# Fitting a nanobody to a mixed polar and hydrophobic surface

A site that mixes greasy side chains with charged and polar ones poses an awkward problem: a binder must cover the hydrocarbon without leaving polar groups stripped of water and short of partners. The site here, on a toxin from Acidobacteriota, was such a surface, built from helices and a short stretch of strand. All structures and binding changes below are computational predictions, and none was observed experimentally.

Target sequence: MANSYKITEFAVSDLKEIWEYIAEFNSESASRTINELTEKFHLLANNPMLGRTEHDYIIGLRSFPYKKYVIYYFPTENGVEIYRVFHGARNIEDSFEDYFEGLKS

Starting nanobody: QVQLVESGGGLVQAGGSLRLSCAASGRYFDMLTVAWFRQAPGKEREFVAAVRWDGRTEYADSVKGRFTISRDNAKNTVFLQMNSLKPEDTAVYYCAAVYLHLTVSQEEHYRYWGQGTQVTVSS

Structure prediction before any mutation:
Amino acid sequence: MANSYKITEFAVSDLKEIWEYIAEFNSESASRTINELTEKFHLLANNPMLGRTEHDYIIGLRSFPYKKYVIYYFPTENGVEIYRVFHGARNIEDSFEDYFEGLKS
Amino acid sequence: QVQLVESGGGLVQAGGSLRLSCAASGRYFDMLTVAWFRQAPGKEREFVAAVRWDGRTEYADSVKGRFTISRDNAKNTVFLQMNSLKPEDTAVYYCAAVYLHLTVSQEEHYRYWGQGTQVTVSS
Repeated sequence: MANSYKITEFAVSDLKEIWEYIAEFNSESASRTINELTEKFHLLANNPMLGRTEHDYIIGLRSFPYKKYVIYYFPTENGVEIYRVFHGARNIEDSFEDYFEGLKS
Repeated sequence: QVQLVESGGGLVQAGGSLRLSCAASGRYFDMLTVAWFRQAPGKEREFVAAVRWDGRTEYADSVKGRFTISRDNAKNTVFLQMNSLKPEDTAVYYCAAVYLHLTVSQEEHYRYWGQGTQVTVSS
């Protein structure tokens, strides 16, 4: 089986927000940006250890920068799970609350 | 979590038309790539058509010019308009979906699947 990526609904929401922000200026550019990020998801699925470890935030988490964004993901047996995509200047400590709330359910 | 329900299948004579619908539940439909696959008895399931989240479409060579896939994001629904139907189009048609995947014709990349709807084209 080929390596693949999964995208959490948290990351889907992040990507939709990114698209909407850029689309206020140019919808073609917005779609191109999302497709470029998706190409990086494929790259990470084939190279799960490429990103830097972010153990201090969540055990197993890795990050990979692209343009002004940072892709946060977990390696899996068959590729990666894309967890969040943030603008690079964001305070990320508060942003991972949803991961821990998801564990409670 | 995405649930998919197909409708619109049935019996039609060769040369006729059918329109299949795939209604999706859940959030973020506008970020889904949705595809149709079909499986005839005794054959492997094959790609028919896809519409990406960004609106781009792809078709299997065997259906180009006869089938049109479209989406209505306000209704969370994808349609497959099938014209000039042939007996070899007889199959169970499955709707499938995945968030944002770029490779649309490979069934192993689709996460969510409907139960299928039968299309039968009589000669």

Residues are numbered sequentially along each chain, without an antibody numbering scheme. At the start, the binder's CDR1 loop lay against the target's Val12 to Lys16, CDR2 met Trp19, Ser31, Ile34 and Asn35, and CDR3 reached from Tyr5 and Ile7 to Thr38 and Glu39. Each trial mutated the incumbent, the best design up to that point.

## Trial 1: Y28G/R111E

The binder with Y28G/R111E was expected to bind less avidly than the starting design, which remained the incumbent. Tyr28 in CDR1 had covered the target's Val12, Ser13 and Lys16, whereas glycine only grazed Val12. R111E removed a like-charge encounter with target Lys6, but the binder's Met31 and Asp54 lost contacts with target Leu15 and Asn35, respectively. Losing the ring's buried surface was the likelier cost.

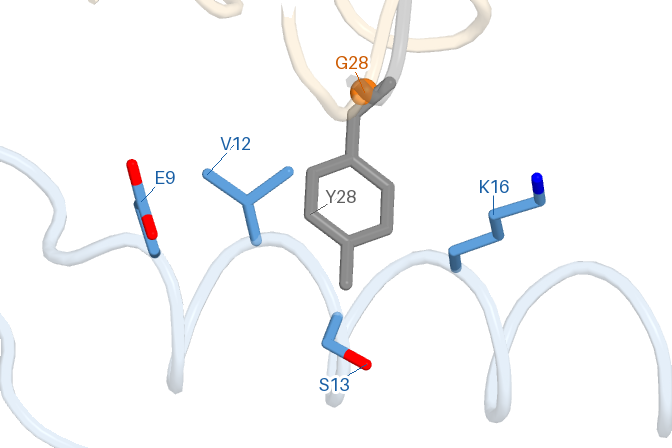
Y28G near target Glu9, Val12, Ser13 and Lys16, with the old side chain gray, the new one orange and target residues blue. Here and below, any dashes link polar atoms that lie close in one sampled model; the description keeps to bonds found in a majority of the models.

## Trial 2: H101G/E107P

The way I see it, H101G/E107P was a predicted gain for binding, and it became the incumbent. His101 in CDR3 had rested against target Tyr5, which glycine hardly reached; position 107 had no lasting contact either way. The binder's Tyr28 and Asp30 added packing against target Glu9 and Lys16, while Tyr99 took over target Ile7 from Leu100. The loop may have settled differently, though neither mutation was isolated.

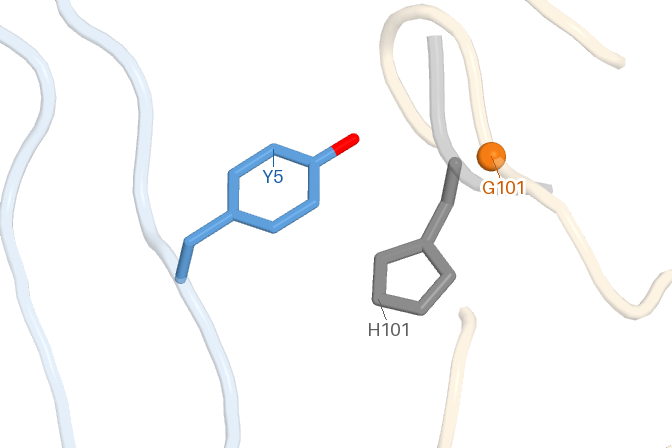
H101G beside target Tyr5.

## Trial 3: L102M/Q106N/R111E

After L102M/Q106N/R111E, the binder was predicted to bind tighter, and all three CDR3 mutations were carried forward. Met102 lay against the same target residues as leucine had: Thr38, Glu39 and His42. Asn106 and Glu111 had no persistent partner. Flexible methionine may have fitted the helix better, or removing arginine near target Lys6 may have helped, but the contacts did not settle the matter.

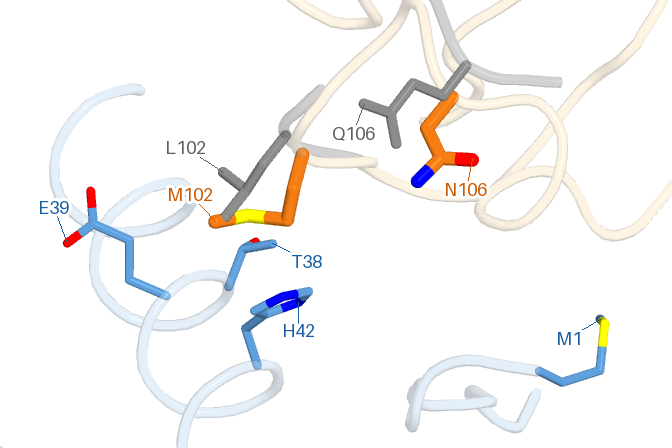
L102M and Q106N with target Met1, Thr38, Glu39 and His42.

## Trial 4: G101R/M102L

Judged against the incumbent, G101R/M102L conferred diminished predicted binding. Arg101 lay against target Tyr5 and hydrogen-bonded to its backbone, but Leu102 touched target Asn35 in place of Thr38, Glu39 and His42. The binder's Trp53 and Tyr99 also lost hydrogen bonds. Since leucine had reached that helical patch before, arginine may have displaced it.

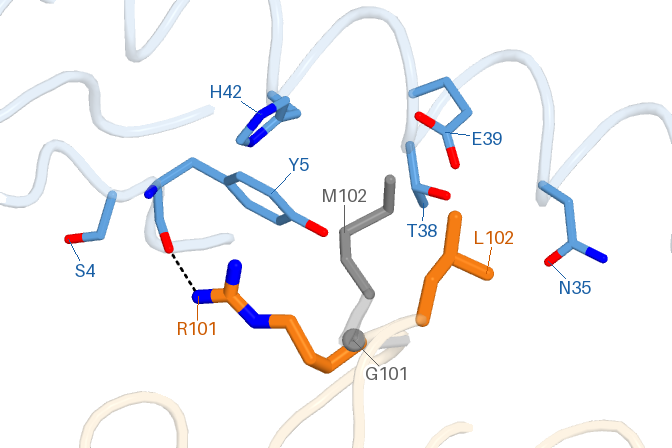
M102L and G101R with target Ser4, Tyr5, Asn35, Thr38, Glu39 and His42.

## Trial 5: Y28H/D30Y/R56Q/L100R

The binder with Y28H/D30Y/R56Q/L100R was expected to bind far less avidly than the incumbent, and no reliable complex emerged. Asp30 in CDR1 had formed a salt bridge with target Lys16, which tyrosine could not reproduce. Leu100 in CDR3 had sat against target Thr38 and Phe41, an unpromising place to bury a charge. Either change could have contributed, as could shrinking the ring at 28.

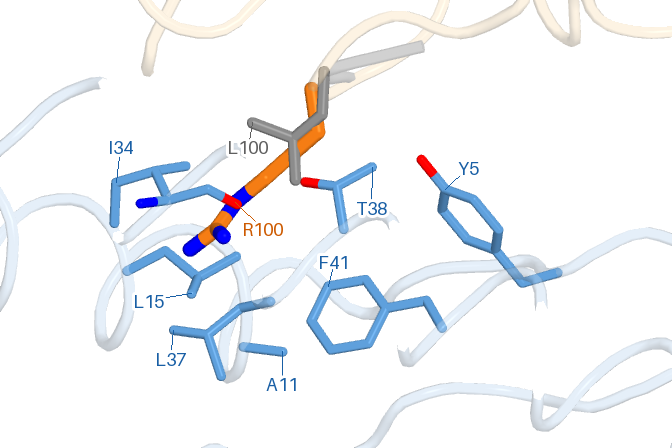
L100R overlaid on the incumbent's pose, with target Tyr5, Ala11, Leu15, Ile34, Leu37, Thr38 and Phe41.

## Trial 6: W53Y/G101I/E108P

As I read it, W53Y/G101I/E108P was a loss for predicted binding. In CDR2, Tyr53 kept tryptophan's contacts with target Ile34 and Asn35 and hydrogen-bonded to the Ser31 backbone, but gave up Trp19. Ile101 lacked glycine's backbone bond to target Tyr5, and Pro108 lost a faint contact with the target's N-terminus. Proline may also have constrained CDR3, but the three effects could not be separated.

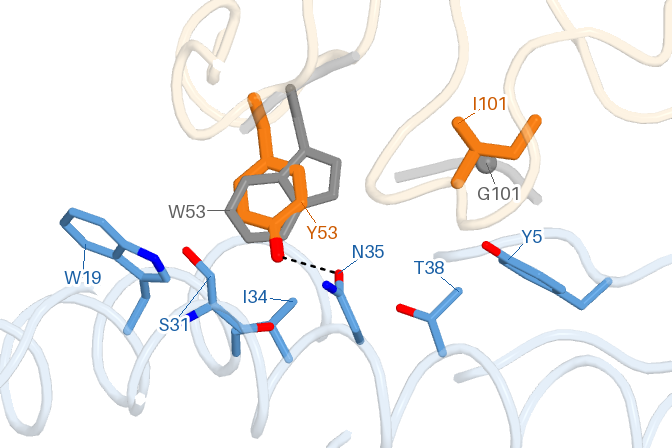
W53Y and G101I with target Tyr5, Trp19, Ser31, Ile34, Asn35 and Thr38.

## Trial 7: Y28D/L100I

After Y28D/L100I, the modelled binder held on more loosely. Asp28 made a salt bridge with target Lys16 and still touched Val12, but abandoned Glu9 and Ser13. Ile100 exchanged target Phe41 for Ile7 and Leu15, while the binder's Trp53 and Tyr99 lost hydrogen bonds to target Asn35 and Tyr5. The new ion pair apparently did not repay these losses.

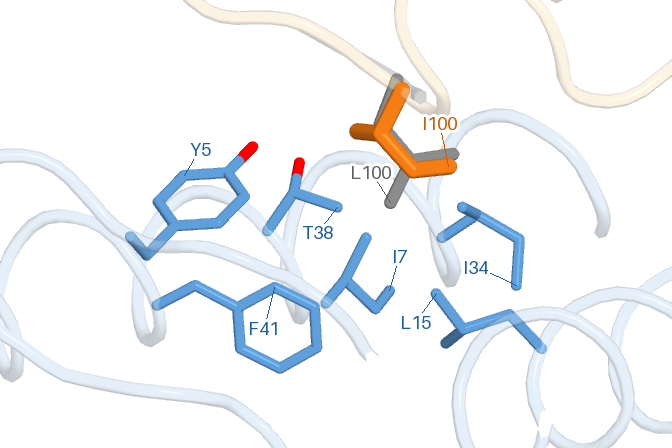
L100I with target Tyr5, Ile7, Leu15, Ile34, Thr38 and Phe41.

## Trial 8: R56G/Y99K/L100F/G101Y

Against the incumbent, R56G/Y99K/L100F/G101Y sharply diminished predicted binding, leaving no trustworthy placement. Tyr99 had covered target Ile7 and Val12, and both it and Gly101 had bonded to target Tyr5 through the backbone. Putting a charge and two new rings into this stretch of CDR3 plausibly spoiled its fit. Arg56 in CDR2 had only brushed target Asn35.

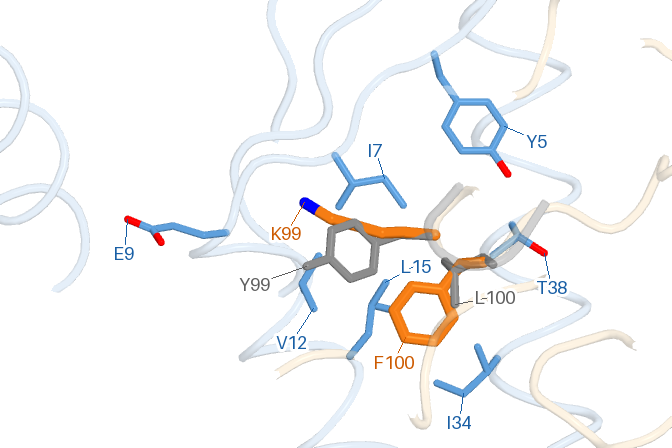
L100F and Y99K with target Tyr5, Ile7, Glu9, Val12, Leu15, Ile34 and Thr38.

## Trial 9: W53S/M102H/E108Y

The binder with W53S/M102H/E108Y was computed to bind far less avidly than the incumbent. Ser53 retained none of tryptophan's contacts with target Trp19, Ser31, Ile34 and Asn35. His102 kept target His42 but lost Thr38 and Glu39, and the binder's Leu100 left target Thr38 and Phe41. Tyr108 reached target Met1, seemingly poor compensation for uncovering so much helix.

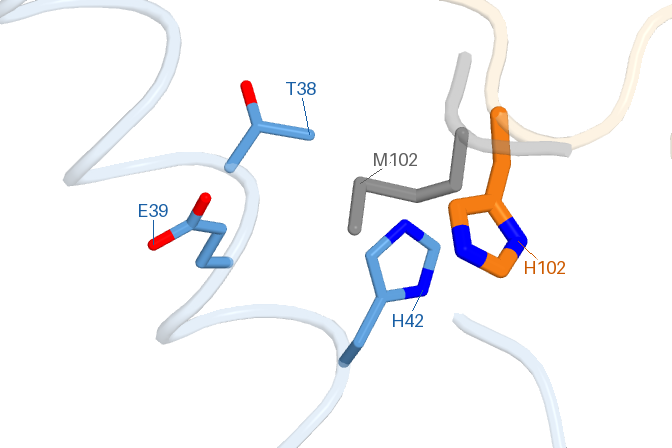
M102H with target Thr38, Glu39 and His42.

## Trial 10: T33D/W53Y/G101I/T103E

To my eye, T33D/W53Y/G101I/T103E was a predicted gain for binding, and it became the incumbent. Tyr53 again touched target Ile34 and hydrogen-bonded to Asn35 and the Ser31 backbone. Ile101 only skimmed target Tyr5, and the binder's Leu100 took up backbone bonding to that residue as Tyr99 and position 101 gave it up. Neither Asp33 in CDR1 nor Glu103 in CDR3 had a lasting target partner.

W53Y and G101I had also appeared in trial 6, so the opposite outcome presumably reflected the added acids, the retention of Glu108, or both. Direct contacts did not explain it.

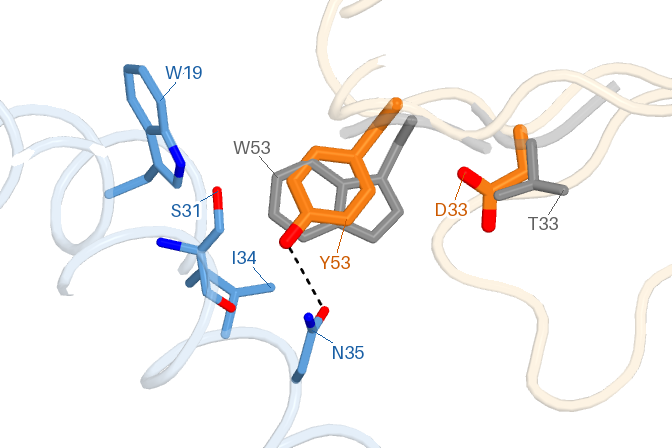
W53Y and T33D with target Trp19, Ser31, Ile34 and Asn35.

## Trial 11: Y99R/M102I

After Y99R/M102I, the binder was predicted to bind much more loosely, and it shifted on the target. Arg99 still touched target Val12. Met102 had made a backbone hydrogen bond to target Tyr5 and lain against Glu39 and His42, whereas isoleucine merely grazed Tyr5 and Thr38. The binder's Tyr53 also lost its bond to target Ser31. Branching near the backbone at 102, or charge at 99, may have unseated the loop.

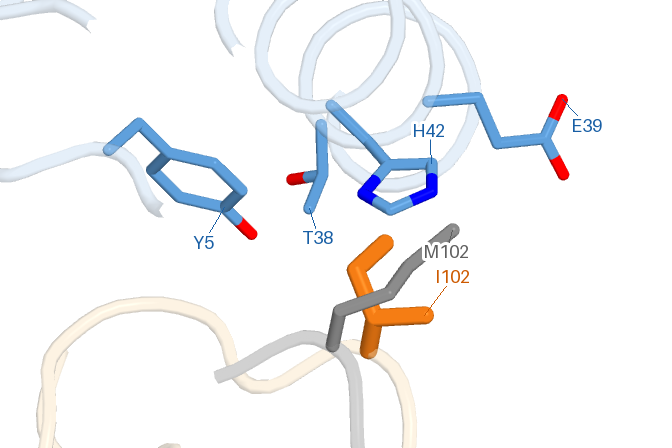
M102I with target Tyr5, Thr38, Glu39 and His42.

## Trial 12: Y53K/I101Q

Compared with the incumbent, Y53K/I101Q conferred greatly diminished predicted binding, with no dependable arrangement of the chains. Tyr53 had offered a ring to target Ile34 along with hydrogen bonds to Ser31 and Asn35, a combination that flexible, charged lysine would struggle to match. Ile101 had scarcely touched the target, making position 53 the stronger suspect.

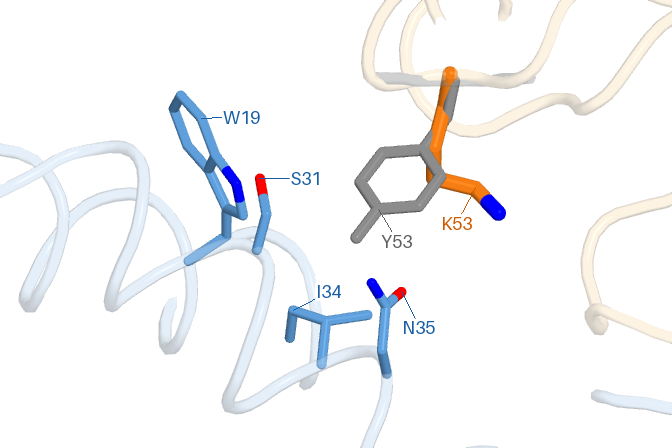
Y53K overlaid on the incumbent's pose, with target Trp19, Ser31, Ile34 and Asn35.

## Trial 13: Y28R/Y53L/D54F/L100Y

The binder with Y28R/Y53L/D54F/L100Y was expected to bind far less avidly than the incumbent, and its position was unresolved. The mutations removed the ring beside target Val12 and the polar ring beside Asn35, while enlarging residue 100 next to target Ile7 and Ile34. With all three loops disturbed, no single cause could be assigned.

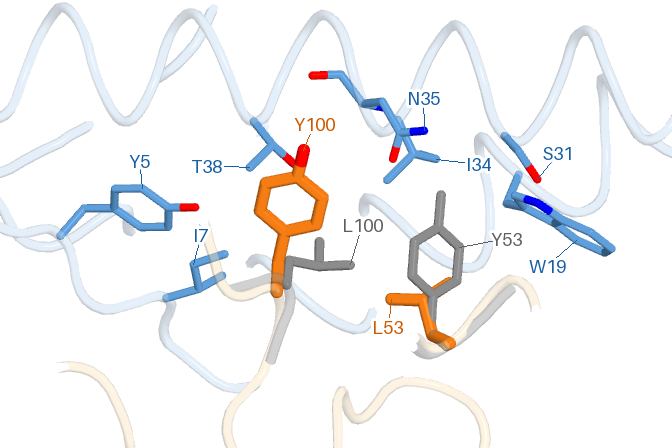
L100Y and Y53L overlaid on the incumbent's pose, with target Tyr5, Ile7, Trp19, Ser31, Ile34, Asn35 and Thr38.

## Trial 14: D30Y/R56Y/L100R

The way I see it, D30Y/R56Y/L100R was a large predicted loss for binding, and it yielded no credible complex. Replacing Asp30 removed an acid near target Glu20, but also the salt bridge to Lys16. Arginine replaced a leucine that had nestled against target Ile7 and Ile34. Trial 5 shared both mutations, casting suspicion on the pair without distinguishing between them.

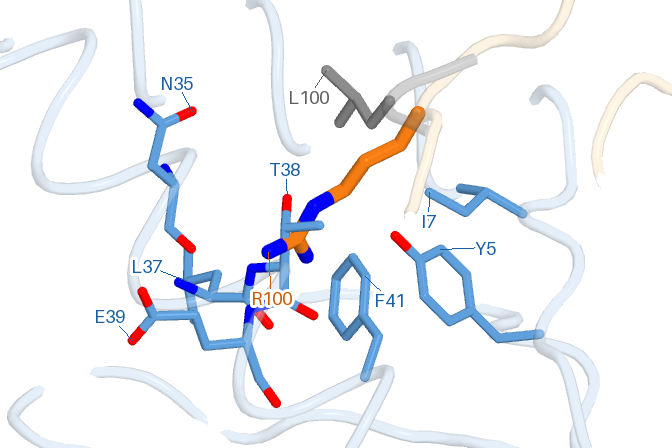
L100R overlaid on the incumbent's pose, with target Tyr5, Ile7, Asn35, Leu37, Thr38, Glu39 and Phe41.

## Trial 15: M31I/D54Y/Y99F

After M31I/D54Y/Y99F, the binder was predicted to hold far more loosely and could not be placed with confidence. Met31 in CDR1 had spanned target Val12, Leu15 and Lys16, perhaps beyond the reach of branched isoleucine. Tyrosine added bulk where Asp54 had lightly touched target Ser31 and Asn35. Y99F removed only a hydroxyl, but was not tested alone.

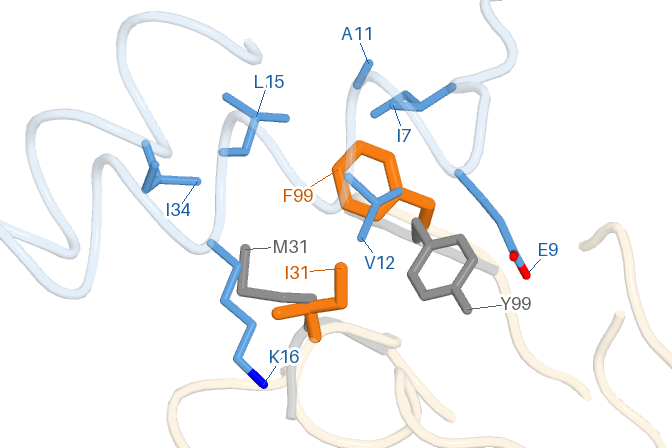
Y99F and M31I overlaid on the incumbent's pose, with target Ile7, Glu9, Ala11, Val12, Leu15, Lys16 and Ile34.

## Trial 16: D54P/Y99L

Judged against the incumbent, D54P/Y99L greatly reduced predicted binding and left the binding geometry uncertain. Asp54 had been marginal at the interface, but proline could have distorted the turn carrying Tyr53. Leucine also lacked the flat ring that Tyr99 had presented to target Val12.

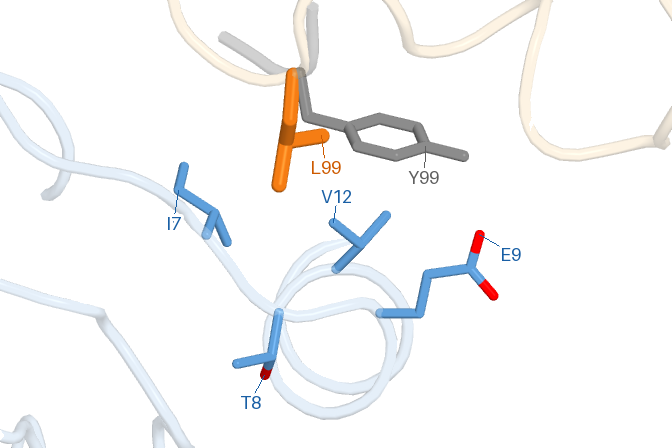
Y99L overlaid on the incumbent's pose, with target Ile7, Thr8, Glu9 and Val12.

## Trial 17: D30E/Y53L

The binder with D30E/Y53L was expected to bind far less avidly than the incumbent, with no convincing placement. Glutamate preserved the charge that had paired with target Lys16, although its extra length might have mattered near Glu20. Leucine could not make side-chain hydrogen bonds to target Ser31 or Asn35, which seemed the larger sacrifice.

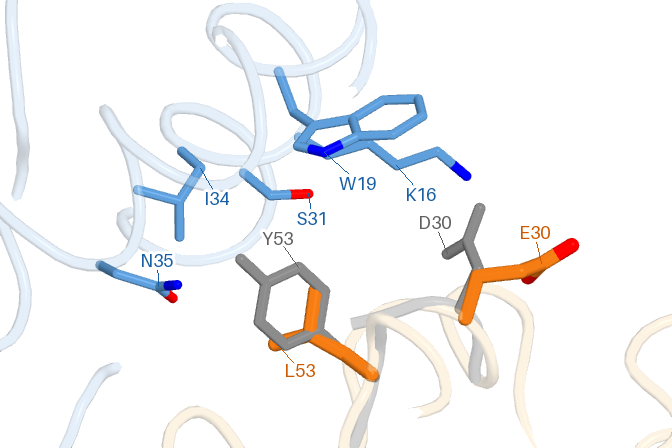
Y53L and D30E overlaid on the incumbent's pose, with target Lys16, Trp19, Ser31, Ile34 and Asn35.

## Trial 18: Y28N/D30I/M31T/D54L

As I read it, Y28N/D30I/M31T/D54L was a severe loss for predicted binding, and no reliable structure of the pair resulted. CDR1 gave up its ring, its acid and its long hydrophobic side chain together. These had covered the target helix from Glu9 to Lys16, and the replacements probably could neither fill that space nor pair with the lysine.

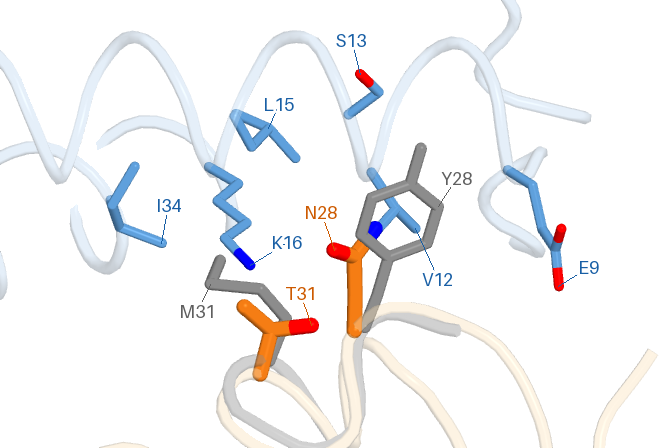
Y28N and M31T overlaid on the incumbent's pose, with target Glu9, Val12, Ser13, Leu15, Lys16 and Ile34.

## Trial 19: D30L/R56W/Y99K/L100F

After D30L/R56W/Y99K/L100F, the binder was predicted to bind far more loosely, again without a well-defined complex. Leu30 could not form the salt bridge to target Lys16. As in trial 8, Y99K/L100F put a charge where tyrosine had met target Val12 and a ring where leucine had fitted, so several causes were plausible.

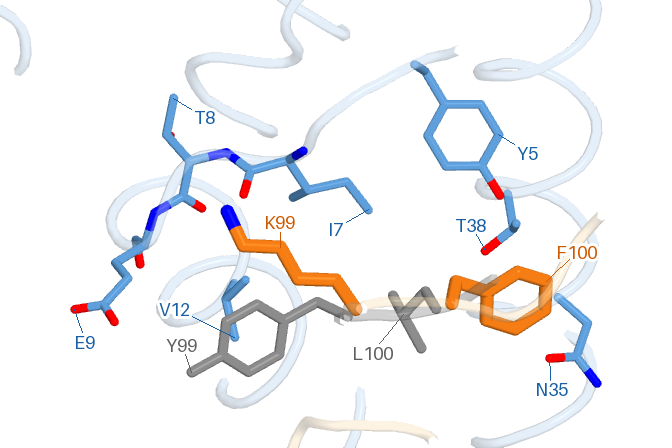
L100F and Y99K overlaid on the incumbent's pose, with target Tyr5, Ile7, Thr8, Glu9, Val12, Asn35 and Thr38.

## What the target asks of a binder

The best design came from trial 10. It carried T33D/W53Y/H101I/L102M/T103E/Q106N/E107P/R111E relative to the start, was predicted to bind far better, and had a confidently modelled interface.

Final nanobody: QVQLVESGGGLVQAGGSLRLSCAASGRYFDMLDVAWFRQAPGKEREFVAAVRYDGRTEYADSVKGRFTISRDNAKNTVFLQMNSLKPEDTAVYYCAAVYLIMEVSNPEHYEYWGQGTQVTVSS

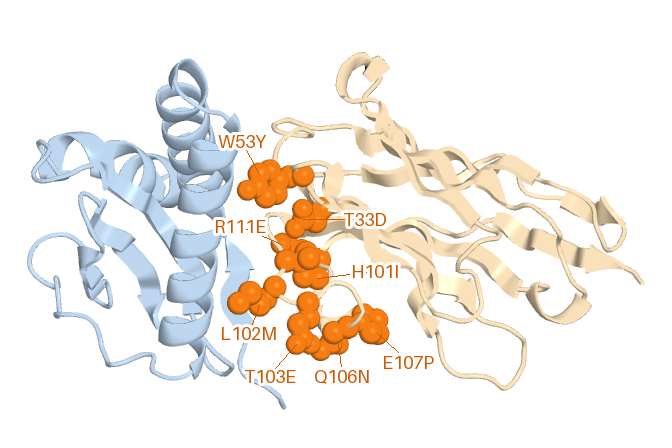
The whole final complex, with the target pale blue, the binder pale orange and side chains that differ from the start as orange spheres.

In CDR1, the predictions favored Tyr28 lying along the target helix from Glu9 to Lys16, Met31 against its Val12, Leu15 and Lys16, and Asp30 paired with Lys16 despite the nearby Glu20. In CDR2, they favored a ring able to hydrogen-bond at position 53, tyrosine or tryptophan, facing target Ile34 and Asn35.

In CDR3, they favored Tyr99 against target Val12, Leu100 against Ile7 and Ile34, and flexible Met102 against Glu39 and His42, with the backbone at 100 and 102 bonded to target Tyr5. Position 101 accepted both glycine and isoleucine, depending on the accompanying mutations.

The predictions disfavored variants that removed the rings at 28, 53 or 99, put positive charge at 99 or 100, enlarged residue 100, or replaced Asp30 or Asp54. Because mutations always came in groups, these preferences remained inferences. Every gain preserved the binder's Tyr28, Asp30, Met31, Tyr99, Leu100 and a ring at 53, while adjusting the residues around them.